Hfq is a bacterial RNA-binding protein, and the target here comes from the Burkholderiaceae. The binder is a nanobody of 118 residues.

Target sequence: MTAAPCVQDDFLQALVKDKTTVNVFLVNGIRLSGQLAGFDQFAVLLESGPSVQLVFKHAISTVMPVNGRSPARDPSGRAGE

Starting nanobody: QVQLQESGGGLVQAGGSLRLSCAASGTISSAYAVGWYRQAPGKEREFVATIARGGSTNYADSVKGRFTISRDNAKNTVYLQMNSLKPEDTAVYYCAVIFLSGRLNVYWGQGTQVTVSS

In silico complex, binder last:
Amino acid sequence: MTAAPCVQDDFLQALVKDKTTVNVFLVNGIRLSGQLAGFDQFAVLLESGPSVQLVFKHAISTVMPVNGRSPARDPSGRAGE
Amino acid sequence: QVQLQESGGGLVQAGGSLRLSCAASGTISSAYAVGWYRQAPGKEREFVATIARGGSTNYADSVKGRFTISRDNAKNTVYLQMNSLKPEDTAVYYCAVIFLSGRLNVYWGQGTQVTVSS
Repeated sequence: MTAAPCVQDDFLQALVKDKTTVNVFLVNGIRLSGQLAGFDQFAVLLESGPSVQLVFKHAISTVMPVNGRSPARDPSGRAGE
Repeated sequence: QVQLQESGGGLVQAGGSLRLSCAASGTISSAYAVGWYRQAPGKEREFVATIARGGSTNYADSVKGRFTISRDNAKNTVYLQMNSLKPEDTAVYYCAVIFLSGRLNVYWGQGTQVTVSS
């Protein structure tokens, strides 16, 4: 079968390059926050301050950039950290 | 290339302790982070603990307070002290060494079996 196109990889590469702060929502409902330091075929490397975690892609529901300020209409539940 | 060899696994009674070691064939002082993962039969490999180059640790909630990761850069060895073991800790434990030099490179050991009996 064809491998999925690298659309998600292009998205992840931009986040890594720009050091964008992200929320990583896991399939079990846990939210992690930090910057992506890198990724490979199976995992992303998430930095949260001095701590790091290799997070397997199969455990991730969504990776979402975090704004530096609260949106007027989208308050803190998804963005407040 | 870094080759990793885990040791220290075995059979232990619930409530007991084990110390796992992971010896690396090359220096790990330049590694971005090192860590431990585990895989129980029929389950996906899961995060246990990491220690970053600067010494900061991170643990899965299921092992916090019971497991301690450490490293000895002079011996190129990573340790996992496992206390208060439970049958649910039964798994093959894998050492991981994480390099970040332009790209993410993760090296895995072959695993060591830990079996916790009731």

Residues are numbered sequentially along each chain, not by an antibody scheme. The site lies mostly on Hfq's strands, where nonpolar L45, V52, L54 and F56 sit alongside acidic D40 and E47, with P50 in a loop and H58 in a helix. The nanobody meets it with all three CDR loops and its framework.

All structures and outcomes are computed, so effects on binding, however plausible, remain unmeasured predictions. Every change is in the nanobody, and each variant is compared with the reference, the best design so far, initially the starting one.

## Variant 1

L100→I/R103→K alters CDR3, where L100 rests on Hfq's A37 and R103 has no lasting contact. The variant ranks level with the reference and is not kept. I100 shifts to Hfq's L45, while K103 stays free. Elsewhere, the binder's N58 gains contact with Hfq's S51, and its A52 leaves Hfq's V52. Preserving size and charge probably explains the tolerance.

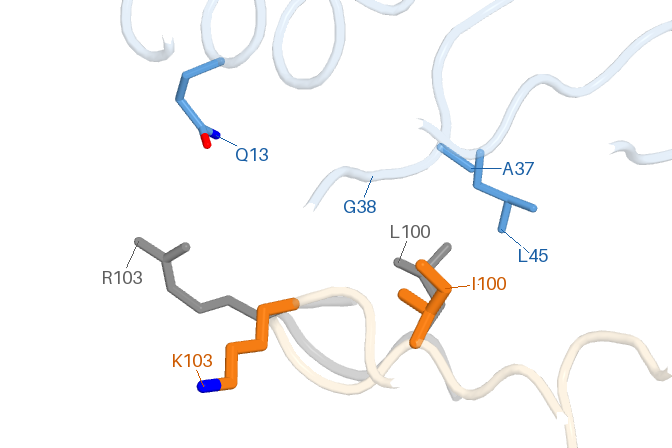
L100→I/R103→K near Hfq's Q13, A37, G38 and L45, with old side chains gray, new ones orange and target residues blue. Throughout, dashed lines are the polar contacts of just the one model drawn; only those that persist from model to model count as bonds in the text.

## Variant 2

In CDR2, T50→Y/S56→Y replaces a threonine hydrogen-bonded to the backbone of Hfq's V52 and a serine touching Hfq's P50. The result ranks far worse, with no reliable binding arrangement predicted. Two aromatic rings may be too bulky where the chains approach so closely.

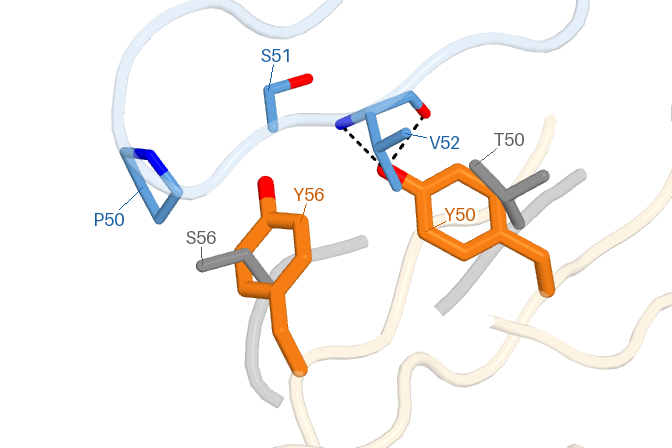
T50→Y/S56→Y beside Hfq's P50, S51 and V52.

## Variant 3

Y32→H/I98→W involves CDR1 and CDR3. Y32 lies against Hfq's L45, E47 and V52 and hydrogen-bonds to E47, while I98 touches Hfq's L45 and L54. This pair ranks far worse and cannot be placed confidently. Histidine may fall short of E47, or tryptophan may crowd the leucines.

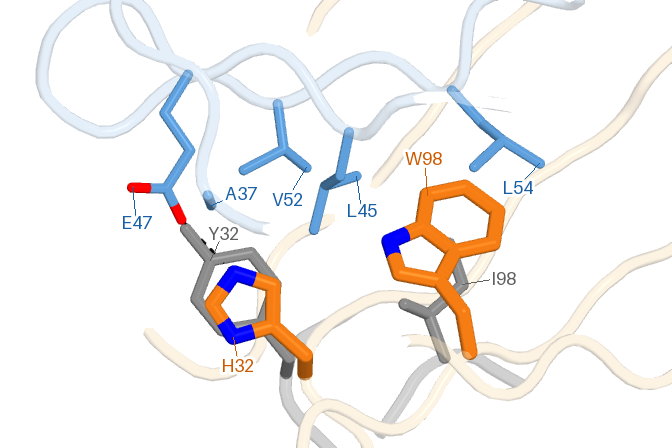
Y32→H/I98→W with Hfq's A37, L45, E47, V52 and L54.

## Variant 4

R103→Y/L104→H changes the free arginine and its CDR3 neighbour, which lies across Hfq's G38, F39, D40 and L45. It ranks far worse, and no dependable complex emerges. Since only L104 has steady contacts to lose, a polar ring replacing it is the likelier, though unproven, cause.

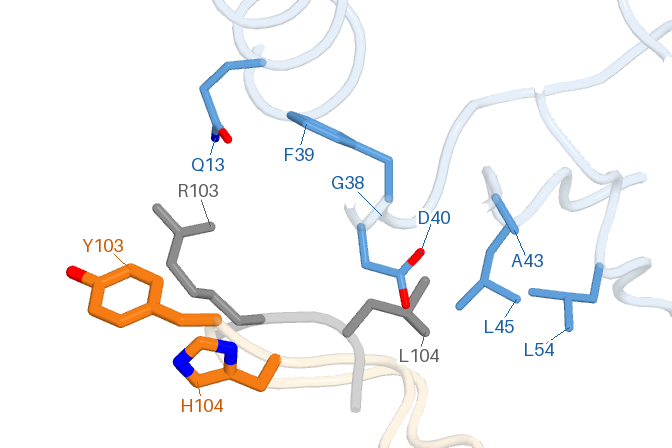
R103→Y/L104→H near Hfq's G38, F39, D40 and L45.

## Variant 5

I98→Q/L104→I changes both CDR3 residues that touch Hfq's L45. The ranking is far worse, and the binder's position becomes uncertain. Glutamine plausibly suits the nonpolar surface poorly, although isoleucine's different branching could contribute.

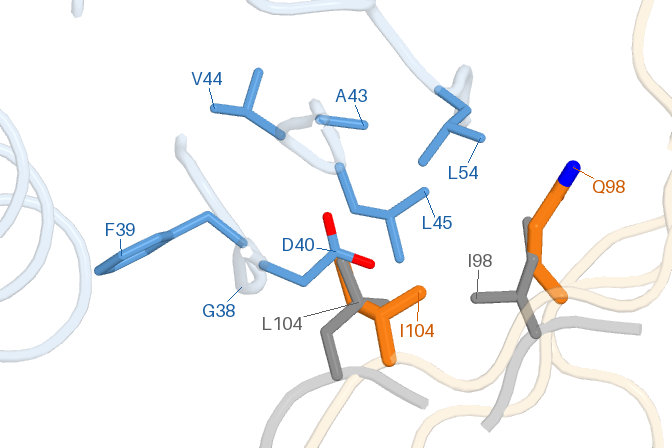
I98→Q/L104→I around Hfq's G38, F39, L45 and L54.

## Variant 6

A52→W/N58→E replaces CDR2 residues that meet Hfq's V52, the alanine by packing and the asparagine by a hydrogen bond to its backbone. This variant ranks far worse, without a credible docking. Tryptophan may not fit in alanine's space, and glutamate brings negative charge to an already acidic site.

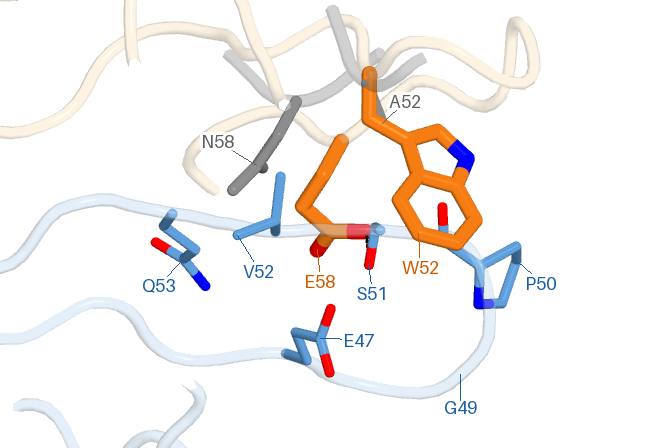
A52→W/N58→E beside Hfq's E47, P50, S51 and V52.

## Variant 7

T50→V/L104→K removes the hydroxyl from the threonine bonded to Hfq's V52 backbone and puts a charge where leucine covers Hfq's G38–D40 and L45. It ranks worse. The nanobody docks differently, with V50 against Hfq's F25 and M64 and K104 making no stable contact. Losing either original anchor could explain the move.

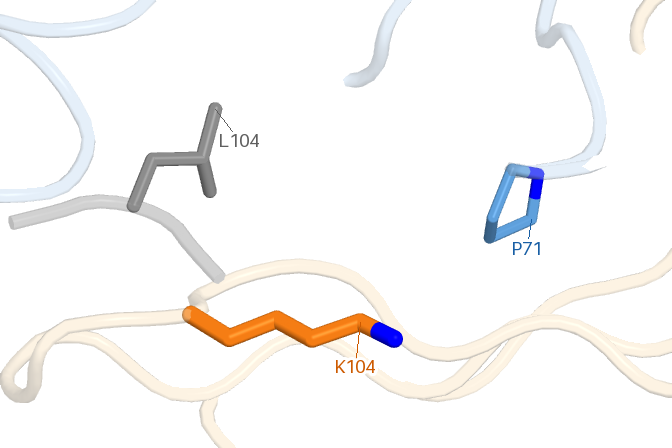
L104→K near Hfq's P71, with the reference binder superimposed on the variant's pose.

## Variant 8

N58→F/L104→F puts aromatic rings in place of the asparagine bonded to Hfq's V52 backbone and the leucine over Hfq's G38–D40 and L45. The design ranks far worse and has no trustworthy placement. L104→F stays nonpolar, so bulk may be the difficulty there, but either change could be responsible.

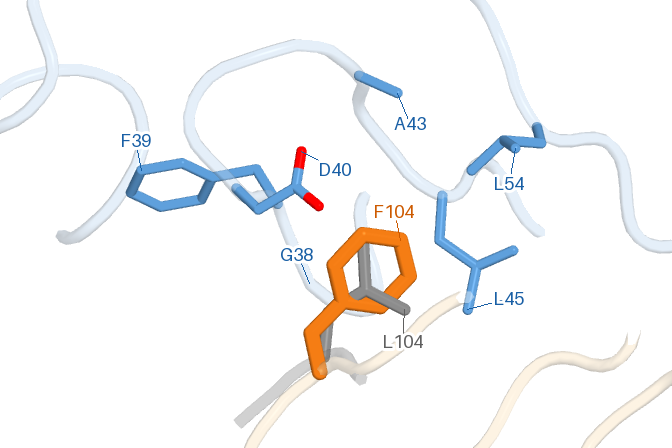
L104→F with Hfq's G38, F39, D40 and L45.

## Variant 9

I98→M/L104→V again alters the CDR3 pair over Hfq's L45, which also reach L54 and G38–D40, respectively. Its ranking is essentially unchanged, and the reference stays. M98 only grazes the leucines, V104 keeps G38, F39 and L45 but loses D40, and the binder's N58 loses its hydrogen bond. Nonpolar side chains of modest size apparently suffice, and that bond seems dispensable.

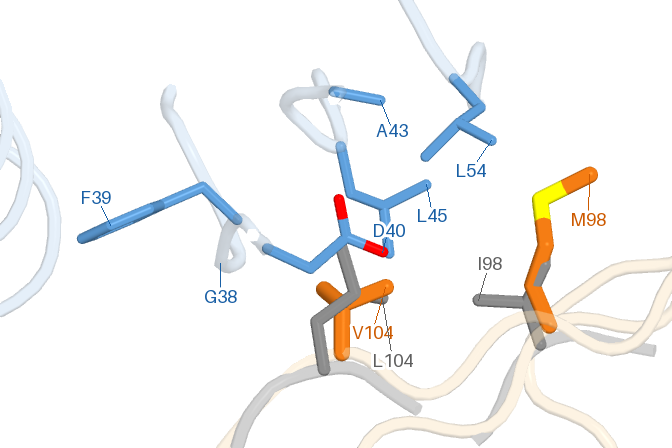
I98→M/L104→V around Hfq's G38, F39, D40, L45 and L54.

## Variant 10

T50→N/I98→L makes mild substitutions at the hydrogen bond to Hfq's V52 backbone and the contact with Hfq's L45 and L54. The variant ranks far worse, with no convincing complex. Since position 98 accepts methionine, suspicion falls more on asparagine failing to reproduce threonine's geometry, though leucine's shape may also matter.

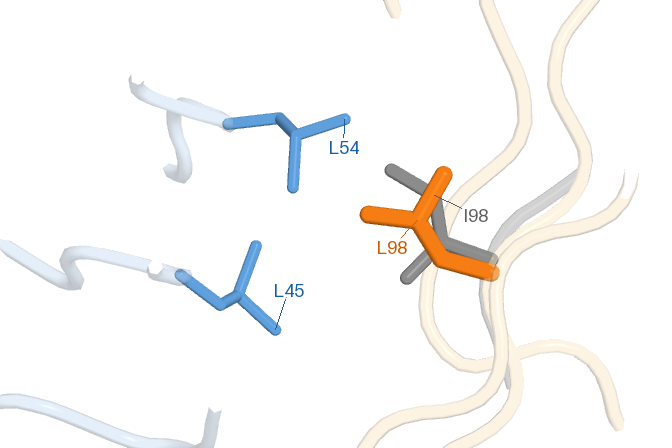
I98→L beside Hfq's L45 and L54.

## Variant 11

Y32→L/L100→R replaces the tyrosine bonded to Hfq's E47 and the leucine on Hfq's A37. It ranks far worse, leaving the binding mode unresolved. Leucine cannot hydrogen-bond to E47, and arginine brings charge to a nonpolar contact; either may be costly.

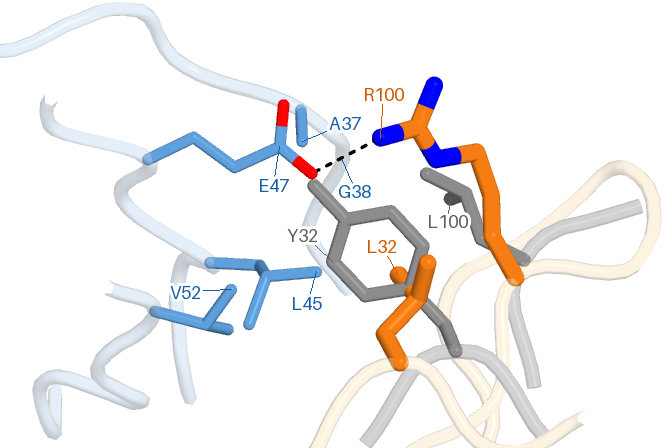
Y32→L/L100→R near Hfq's A37, G38, L45, E47 and V52.

## Variant 12

A52→W/I98→A enlarges the residue against Hfq's V52 and shrinks the one against Hfq's L45 and L54. The ranking is far worse, and the nanobody finds no well-defined position. Crowding in CDR2 and a gap beneath CDR3 are both plausible causes.

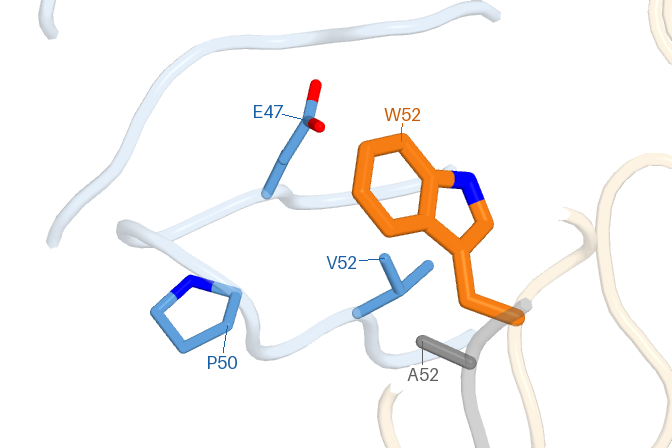
A52→W with Hfq's E47, P50 and V52.

## Variant 13

L100→Q/L104→N substitutes amides for the CDR3 leucines covering Hfq's A37–D40 and L45. This design ranks far worse and yields no reliable structure of the complex. Polar amides probably favor water over the surface that the leucines bury.

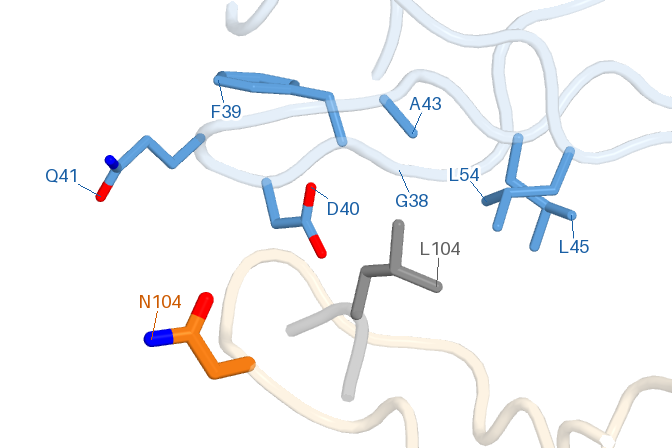
L104→N near Hfq's G38, F39, D40 and L45, with the variant superimposed on the reference's pose.

## Variant 14

Y32→R/N58→A replaces the tyrosine on Hfq's L45, E47 and V52 and the asparagine bonded to that valine's backbone. The variant ranks better and becomes the reference. R32 forms a salt bridge with E47, giving up L45 and V52. A58 merely brushes Hfq's S51 and V52, and the binder's A52 loses its contact. Charge pairing is the likely gain, although the alanine's share cannot be separated.

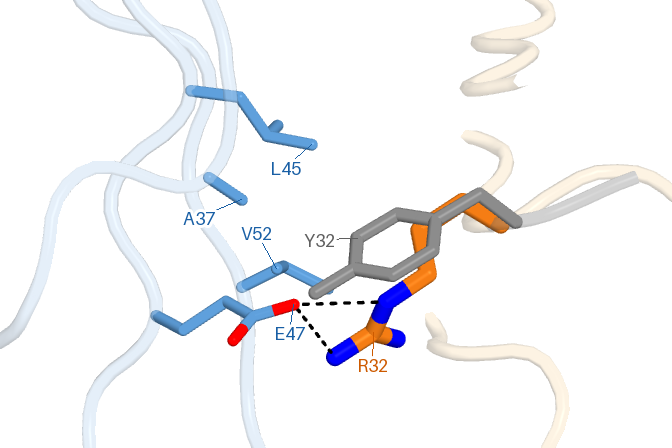
Y32→R with Hfq's A37, L45, E47 and V52.

## Variant 15

I98→E/V106→I changes CDR3 residues that rest, in the new reference, on Hfq's L45 and L54, respectively. It ranks far worse, and no docking is predicted with confidence. Burying a carboxylate against leucine seems a likelier cause than the extra carbon at 106.

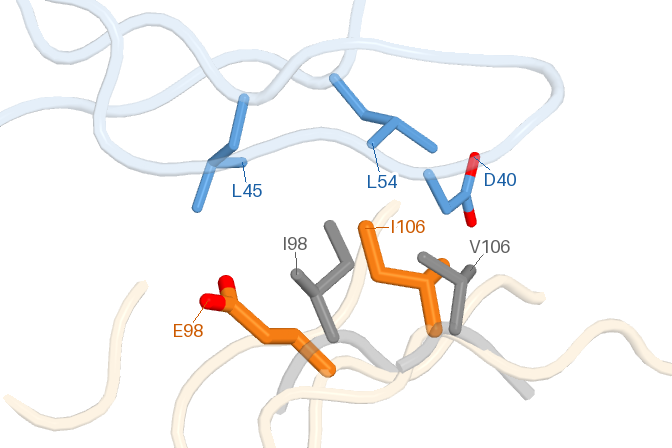
I98→E/V106→I near Hfq's D40, L45 and L54, with the variant superimposed on the reference's pose.

## Variant 16

S56→G/F99→Y removes a CDR2 side chain now touching Hfq's P50 and S51 and adds a hydroxyl to a CDR3 ring with no persistent target contact. The pair ranks better, and both changes are carried forward. G56 only skims P50 and S51, Y99 stays free, and the binder's A52 regains Hfq's V52. Glycine may let CDR2 settle more comfortably, but the contacts do not establish the cause.

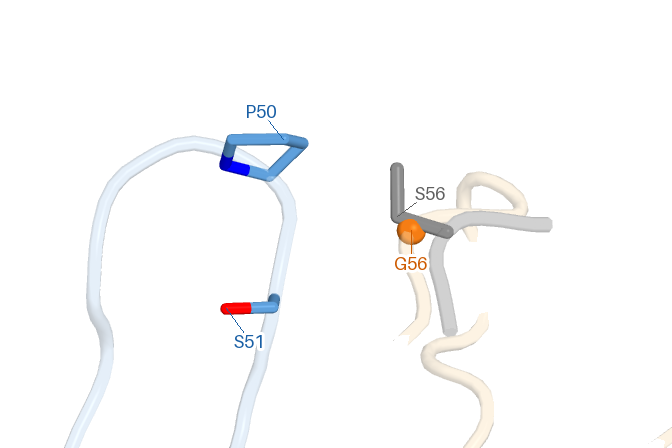
S56→G beside Hfq's P50 and S51.

## Variant 17

G56→I/L100→R enlarges the glycine near Hfq's P50 and replaces the leucine on Hfq's A37. The result ranks far worse. I56 contacts P50, R100 touches A37 and G38 and hydrogen-bonds to the A37 backbone, and the binder's L104 gains Hfq's G38. However, the binder's A52 leaves Hfq's V52. Isoleucine may displace CDR2, or partly burying arginine may cost more than its contacts return.

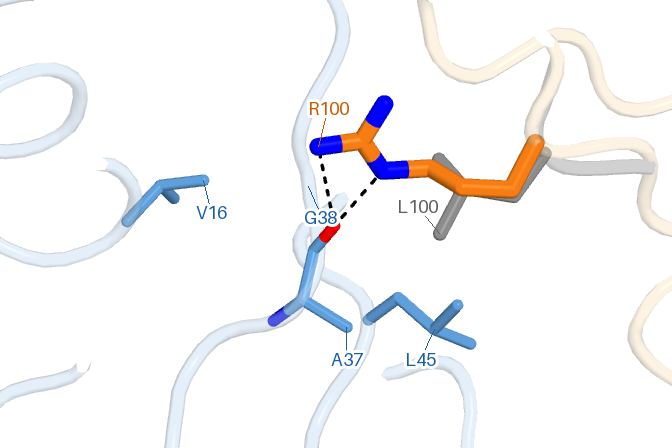
L100→R near Hfq's V16, A37, G38 and L45.

## Variant 18

R32→Y/G56→S restores two starting residues, replacing the arginine paired with Hfq's E47 and the glycine beside Hfq's P50. It ranks far worse than the reference. Y32 recovers its original contacts and hydrogen bond, and S56 touches P50, but the salt bridge disappears, as does a contact between the binder's A33 and Hfq's V52. Because A58 and Y99 remain, R32, G56 or both appear to underlie much of the earlier gains.

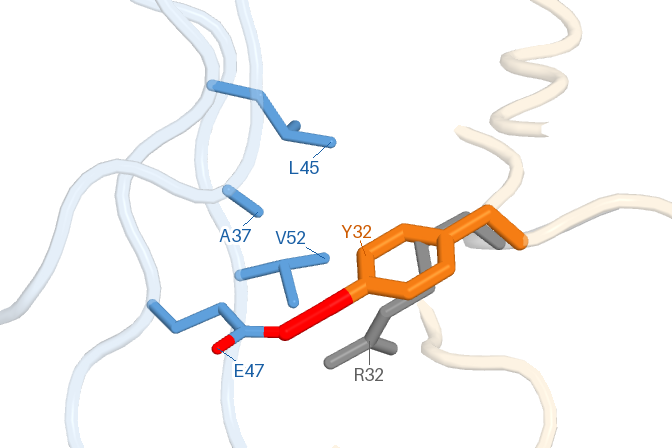
R32→Y with Hfq's A37, L45, E47 and V52.

## The final design and its interface

The best design overall is variant 16, carrying Y32→R/S56→G/N58→A/F99→Y. It ranks far better than the start, and its interface is predicted with moderate confidence.

Final nanobody: QVQLQESGGGLVQAGGSLRLSCAASGTISSARAVGWYRQAPGKEREFVATIARGGGTAYADSVKGRFTISRDNAKNTVYLQMNSLKPEDTAVYYCAVIYLSGRLNVYWGQGTQVTVSS

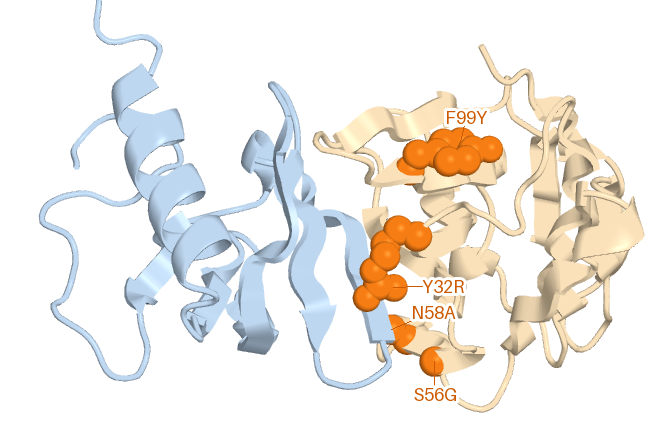
The final complex, with Hfq pale blue, the nanobody pale orange and side chains that differ from the start as orange spheres.

The predictions favor a nonpolar centre, with the binder's I98, L104 and V106 covering Hfq's L45 and L54, and L100 resting on Hfq's A37. Aliphatic side chains of moderate size suit these positions. The framework, never varied, extends the interface: Y37 and W108 lie on Hfq's L54 and F56, with Y37 also bonding to the L54 backbone, while E44, R45 and F47 meet Hfq's H58, F56 and Q53, respectively.

Around this centre, the models favor arginine at 32 opposite Hfq's E47, threonine at 50 bonded to Hfq's V52 backbone, and small residues at 52, 56 and 58. They disfavor bulk in CDR2 and polar, charged or aromatic replacements at 98 and 104, as well as polar or charged ones at 100. Added contacts alone do not secure a better ranking. Because every variant carries paired changes, these preferences for individual positions remain inferences.